Single edits to a nanobody against 6,7-dimethyl-8-ribityllumazine synthase

The target is bacterial 6,7-dimethyl-8-ribityllumazine synthase.

Target sequence: MILIVAAQFDKSGNDVIEGLIASAIIVLESHKMSYKLVRVPGAVEIPIAVQRCVYADPKIDAVIALGCVIKGESDHYELVTQSVTQGLTALALKLDLPVVQGVLACHNAGQATDRISLGDEFAQTALALLETLPPRTR

Starting nanobody, numbered sequentially along the chain: QVQLQESGGGLVQAGGSLRLSCAASGTLSPMAYVGWYRQAPGKERELVAGITRDGDIIYADSVKSRFTISRDNAKNTVYLQMNSLKPEDTAVYYCAAVSPKEDPSLYWGQGTQVTVSS

Predicted structure:
Amino acid sequence: MILIVAAQFDKSGNDVIEGLIASAIIVLESHKMSYKLVRVPGAVEIPIAVQRCVYADPKIDAVIALGCVIKGESDHYELVTQSVTQGLTALALKLDLPVVQGVLACHNAGQATDRISLGDEFAQTALALLETLPPRTR
Amino acid sequence: QVQLQESGGGLVQAGGSLRLSCAASGTLSPMAYVGWYRQAPGKERELVAGITRDGDIIYADSVKSRFTISRDNAKNTVYLQMNSLKPEDTAVYYCAAVSPKEDPSLYWGQGTQVTVSS
């Protein structure tokens, strides 16, 4: 089972994240992969949500983290993008579990909109990792 | 249970136009993100166009400048205007929407056939 953890974007960013979610789910369904979707208020909350969900559910084999952080719409762009990236990398190694980092770091809203379909590629990456990597020893 | 209805498909000659509609019913109102997807025989389902609640738009490269997506929030409907149609556009067209509710789910329409004759 794949866990999707998706961050809401405060301004108009909800709409981009919903597109990322849709793109990812379509790929997972077409490959008959079961999934669970969890939403969090912001990108900074993704790492703790991943940790809690993985500890609570041993059926989770991989995670897709989805979010959108736009420079100029986020007062803490560099802090948020850095915190999320570092937190997710640390969690992937700590949990011995694939975590696909699909938190978009964009300079403007147009870049975010142009990337709505990347949810497809993130889901394909998660599926590829599950197929390519040896099973977890747990 | 179907909460999205596509309409407006049909047979058209190459170079012609069609307008597809995707209307949400019941509890799937208002729609947040809505995407149009298509599936030709023997191919994977692919994104055609998407529109956010705020009106931000994405198009697949293959339809850019020929197709126009729009929404009418008062009617809870999303439209796909398809101009300069090519035989390669022949497919079943589906709309998909993510619910704005706390229990997120992806909703699909039943699909509408578009056939472009050469």
């Amino acid at each position: 089972m794949i866990l999707i953890v998706a961050a809401q974007f405060d301004k108009s960013g909800n709409d981009v994240i919903e597109g990322l979610i849709a793109s990812a789910i379509i790929v997972l369904e077409s490959h008959k992969m079961s999934y669970k979707l969890v939403r969090v208020p912001g990108a900074v909350e993704i790492p703790i949500a991943v940790q809690r969900c993985v500890y609570a559910d041993p059926k989770i084999d991989a995670v897709i983290a989805l979010g959108c952080v736009i420079k100029g719409e986020s007062d803490h762009y560099e802090l948020v993008t850095q915190s999320v990236t570092q937190g997710l990398t640390a969690l992937a190694l700590k949990l011995d579990l694939p975590v696909v980092q699909g938190v978009l770091a964009c300079h403007n809203a147009g870049q975010a909109t142009d990337r709505i379909s990347l949810g497809d590629e993130f889901a394909q990456t998660a599926l590829a990792l599950l197929e390519t990597l040896p099973p977890r020893t747990r | 249970q179907v909460q999205l209805q596509e309409s407006g498909g049909g047979l058209v000659q190459a170079g012609g136009s069609l307008r597809l509609s995707c209307a949400a019913s019941g509890t799937l109102s208002p729609m947040a993100y809505v995407g149009w997807y298509r599936q030709a025989p023997g191919k994977e389902r692919e994104l055609v166009a998407g529109i956010t609640r705020d009106g931000d738009i994405i198009y697949a490269d293959s339809v850019k400048s020929r197709f126009t997506i729009s929404r009418d929030n008062a009617k809870n409907t999303v439209y796909l205007q398809m101009n300069s149609l090519k035989p390669e556009d022949t497919a079943v067209y589906y709309c998909a929407a993510v619910s704005p509710k706390e229990d997120p789910s992806l909703y699909w329409g039943q699909g509408t056939q578009v056939t472009v004759s050469s």

Every structure and binding outcome below is a computed prediction, and none has been measured.

1. The first variant carries R53K in the binder's CDR2, where R53 forms a backbone hydrogen bond with target D15. For binding to the target, R53K is predicted to be detrimental, and the starting design is kept. The variant has no reliable pose. Lysine retains both the backbone and the positive charge, so the loss may reflect a role for arginine's longer reach or guanidinium group that the contacts do not show.

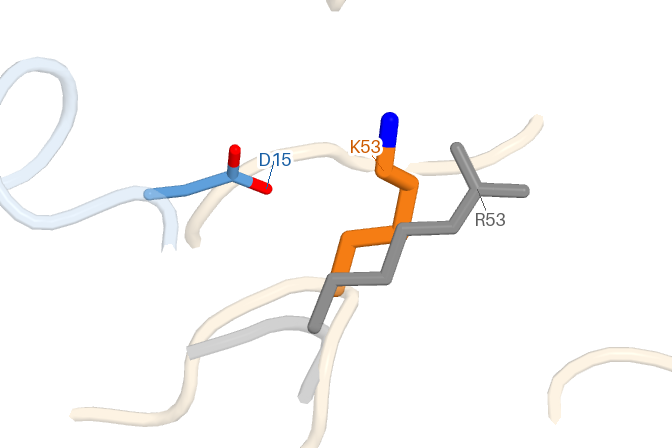
R53K beside target D15, with the old side chain in gray, the new one in orange and the target's residues in blue. Only one of the repeated predictions is pictured each time, with dashes for its possible hydrogen bonds; the text follows the consensus of the predictions, so the two can differ.

2. R53Y places an aromatic ring at the same position, again replacing the arginine whose backbone bonds to target D15. The predicted verdict on this variant is detrimental, and R53 stays. No dependable complex emerges. Losing a positive charge near an aspartate could contribute, but lysine also falls short, so arginine seems to supply more than charge.

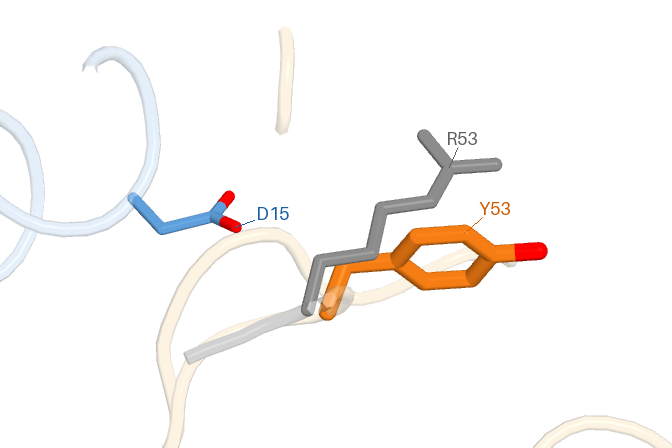
R53Y near target D15, with the variant laid onto the earlier design's pose.

3. T52M lengthens the neighboring CDR2 residue, a threonine that rests against target D15. In this variant, predicted recognition of the target is poorer than in the best design so far, and the edit is dropped. The binder's placement becomes uncertain. A short side chain with a hydroxyl plausibly suits the space beside a carboxylate better than a long, nonpolar methionine.

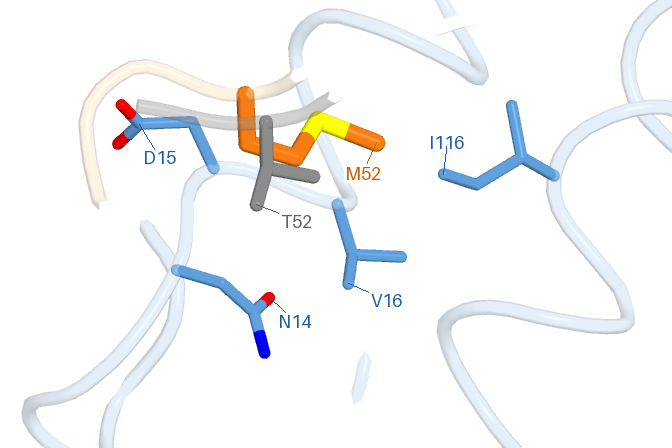
T52M with target N14, D15, V16 and I116.

4. Y33K changes the CDR1 tyrosine that lies against target E18, G19, A22 and I116. Upon this edit, the complex is predicted to form less readily, so Y33 is retained. The model does not settle on a binding mode. Although lysine could in principle pair with E18, a flexible charged chain is probably a poor substitute for a broad ring over the small helix residues G19 and A22.

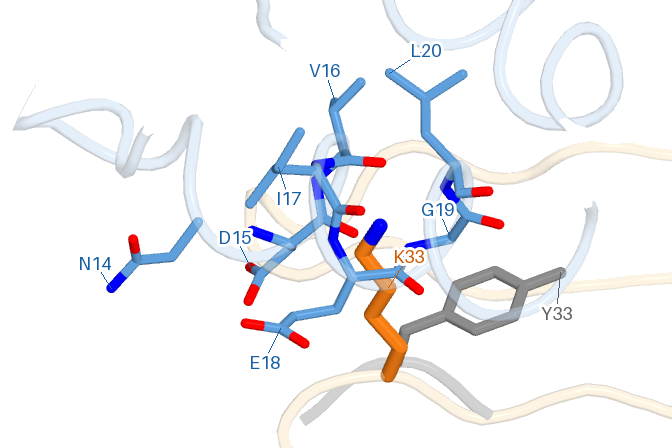
Y33K near target residues N14 to L20, with the variant laid onto the earlier design's pose.

5. I57L rearranges the branching of a CDR2 side chain that only grazes target T113. With I57L, the modelled hold of the binder on the target loosens, and the starting design remains the best so far. The variant yields no trustworthy pose. So marginal a contact does not explain the result.

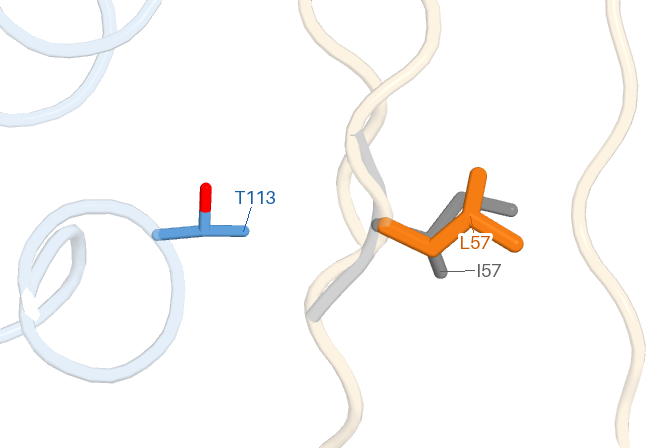
I57L near target T113, with the variant laid onto the earlier design's pose.

6. I57A trims the same isoleucine, with its glancing contact to target T113, to a methyl group. Computationally, the binder carrying I57A binds favorably compared with the starting design, and it becomes the best design so far. A57 has no consistent contact with the target. Binder D54 also loses its backbone hydrogen bond to target D15, and binder D56 leaves target T113. These losses do not account for the gain. Since alanine is preferred to both isoleucine and leucine, less bulk here may let CDR2 sit more comfortably.

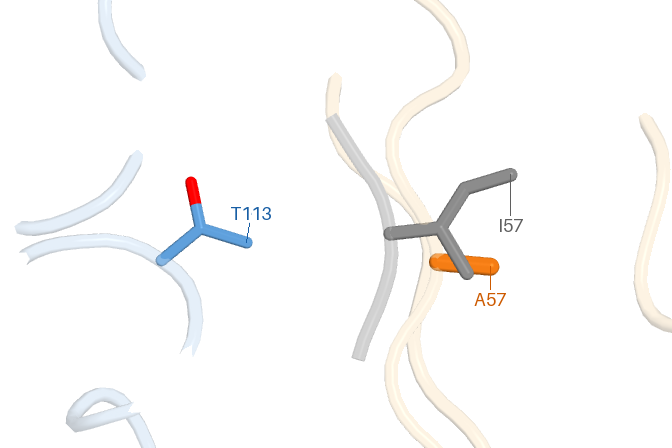
I57A with target T113.

7. I58D, made on the I57A design, puts a carboxylate in place of a CDR2 isoleucine that contacts target T113 and I116. For predicted binding to the target, I58D is strongly beneficial, and it is carried forward. D58 lies against target D114, I116 and S117, with hydrogen bonds to the backbone of I116 and S117 and to the S117 side chain. The pose shifts as well. Binder Y33 leaves target E18 and I116, reaches I26 and forms a hydrogen bond with S117. Binder L47 meets target D120, while binder L106 leaves target A22. The likely reason for the gain is that this target loop offers backbone amides and a hydroxyl, which a carboxylate can engage and isoleucine cannot.

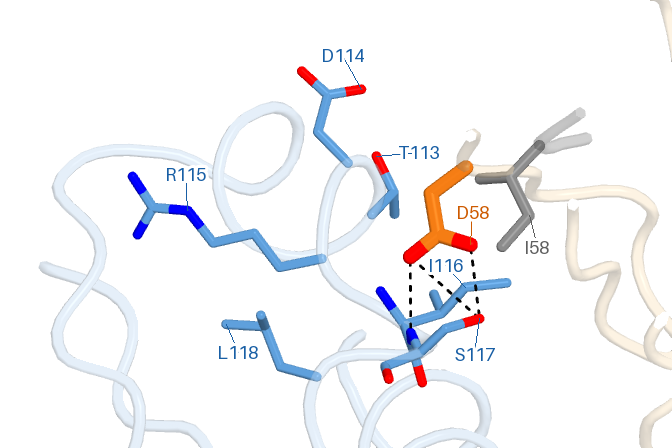
I58D with target residues T113 to L118, including I116 and S117.

8. D58S shortens and neutralizes the binder aspartate that bonds to target I116 and S117. The computed verdict on this variant is strongly detrimental, and D58 stays. No convincing pose is found. Serine can form hydrogen bonds, but its lone hydroxyl probably lacks the reach and charge to hold the loop as a carboxylate does. Polarity alone appears insufficient.

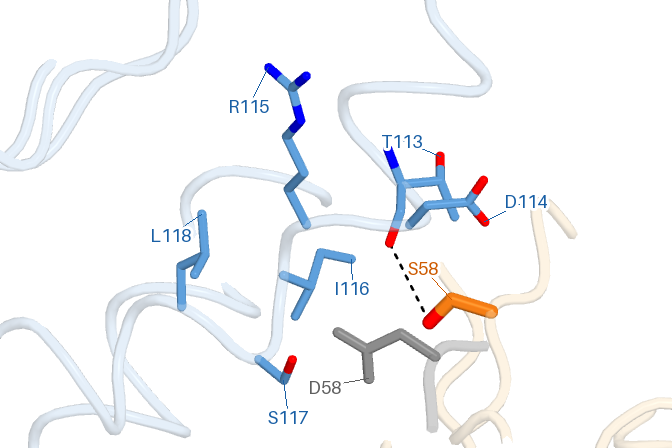
D58S with target residues T113 to L118.

9. Y33F removes the hydroxyl from the binder tyrosine, which now covers target G19, A22 and I26 and forms a hydrogen bond with S117. In this variant, predicted recognition is far poorer than in the best design so far, and the edit is discarded. The binder has no well-defined position on the target. Because the ring is preserved, the result points to the hydroxyl and its bond with S117. Together with Y33K, tested in the earlier pose, it suggests that the site prefers a ring with a polar tip.

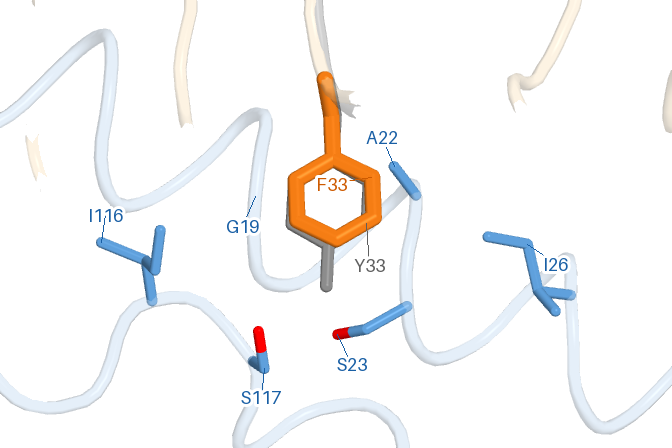
Y33F with target G19, A22, S23, I26, I116 and S117, the variant laid onto the earlier design's pose.

10. A96W enlarges an alanine at the base of CDR3 that touches target I26. Upon this edit, the complex is predicted to form much less readily, and A96 is kept. The modelling gives no secure arrangement of the two chains. Alanine already reaches I26, so there is probably too little room for an indole ring.

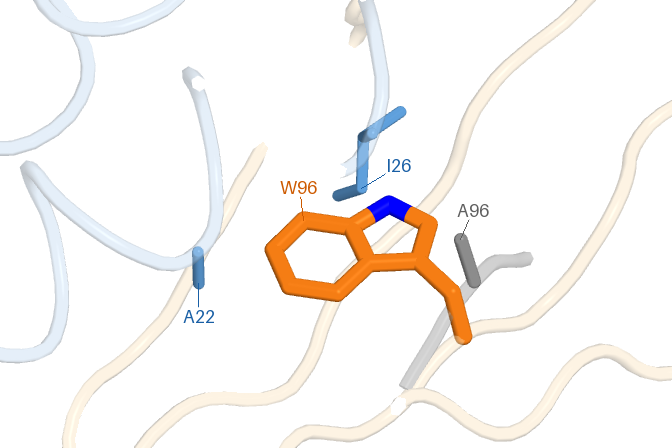
A96W with target A22 and I26.

11. A96F tries a smaller aromatic ring in place of the same alanine against target I26. With A96F, the binder's predicted hold loosens greatly, and the best design so far is unchanged. F96 still contacts I26, and binder A32 gains a contact with target E18. However, binder Y33 loses both I26 and its hydrogen bond to target S117, and binder L47 loses target D120. The ring seems to displace the binder from the arrangement reached with I58D, which fits the crowding inferred for tryptophan.

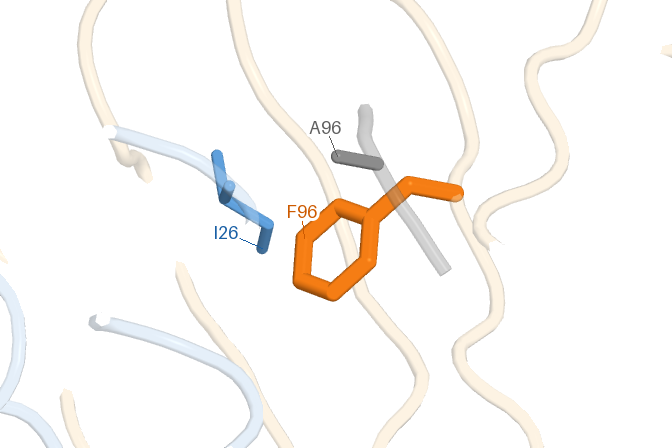
A96F with target I26.

12. G50T adds a branched side chain to a CDR2 glycine that lightly brushes target I116 and S117. Computationally, this binder compares very unfavorably with the best design so far, so G50 remains. Its pose cannot be assigned with confidence. Threonine may obstruct the close approach of the target loop to binder D58 and Y33, or it may strain a backbone that suits glycine.

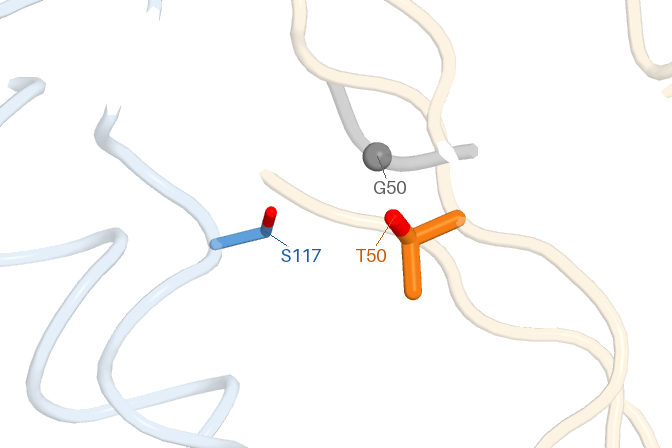
G50T with target S117.

13. D54G removes a CDR2 aspartate that, in the current pose, touches target D15 and bonds to it through the backbone, bringing like charges close together. For predicted binding, D54G is about neutral, and it is not carried forward. G54 keeps the backbone hydrogen bond, and binder K101 gains a backbone hydrogen bond with target R39. Relief of the repulsion may be offset by lost packing or a more flexible loop, or the side chain may simply matter little.

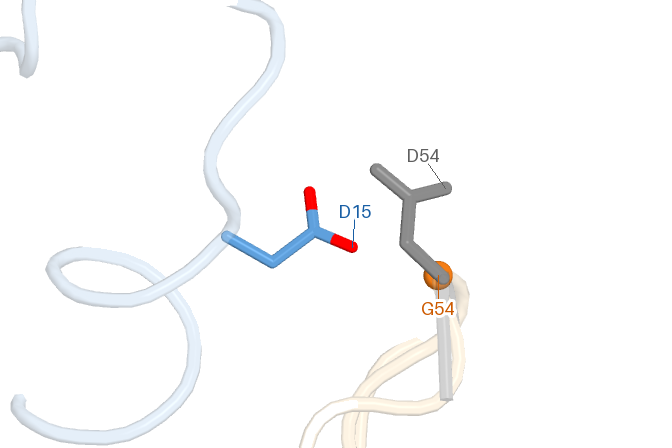
D54G with target D15.

14. L106V shortens a CDR3 leucine that sits against target I26 and E29. The predicted verdict on this variant is beneficial, and it becomes the best design so far. V106 retains both contacts and adds target I25. The compact, branched valine probably fits more closely against the neighboring isoleucines of this helix.

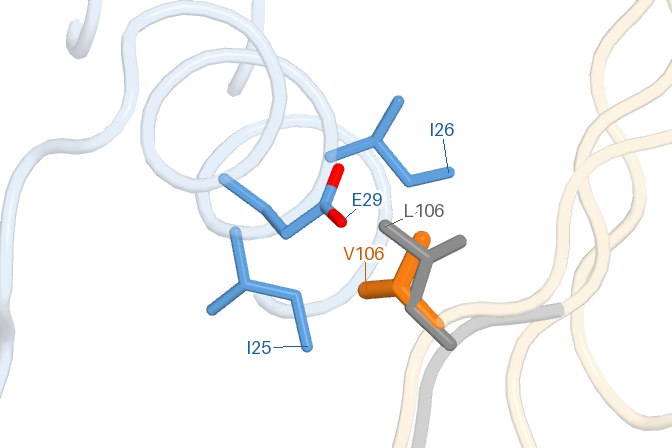
L106V with target I25, I26 and E29.

15. D58L, made on the design that now includes L106V, replaces the binder aspartate bonded to target I116 and S117 with a nonpolar residue of similar shape. In this variant, predicted recognition is far poorer than in the best design so far, and D58 is retained. L58 still touches I116 and S117 but forms no hydrogen bonds with them. The bond from binder Y33 to target S117 and the contact from binder L47 to target D120 also disappear. With isoleucine, serine and leucine all inferior, the carboxylate appears to be what secures this pose.

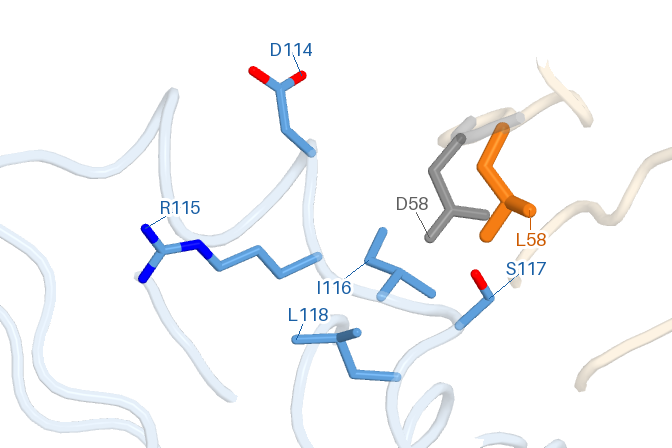
D58L with target residues D114 to L118.

The best design overall carries I57A+I58D+L106V. It is predicted to bind far better than the starting nanobody, and its interface is modelled with confidence.

Final sequence: QVQLQESGGGLVQAGGSLRLSCAASGTLSPMAYVGWYRQAPGKERELVAGITRDGDADYADSVKSRFTISRDNAKNTVYLQMNSLKPEDTAVYYCAAVSPKEDPSVYWGQGTQVTVSS

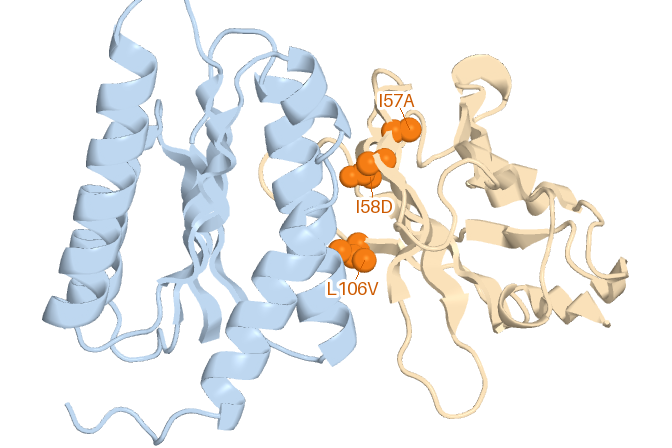
The whole final complex, with the target in pale blue, the binder in pale orange and the side chains that differ from the start as orange spheres.

The predictions favor a binder that joins two features of this target. One is the loop at I116 and S117, which calls for precise hydrogen bonding. Aspartate at binder position 58 engages its backbone and the S117 hydroxyl. Tyrosine at position 33 also bonds to S117 while laying its ring across target G19, A22, S23 and I26. The other is the largely nonpolar helix face at A22, I25 and I26, where the models favor compact side chains, namely alanine at binder position 96 and valine at 106. Binder Y37, V98, P104 and W108 complete this packing, while L47 meets target D120 and E102 makes a backbone hydrogen bond with target R39, though none of these positions is varied here.

Within CDR2, the predictions favor glycine at 50, alanine at 57, arginine at 53 and threonine at 52, whose final contacts include a hydrogen bond to target D15. Removing the like charge at 54 brings no clear predicted gain. The changes they disfavor are added bulk at 50, 52 or 96, aliphatic bulk at 57, lysine or tyrosine at 53, and loss of either the hydroxyl at 33 or the carboxylate at 58.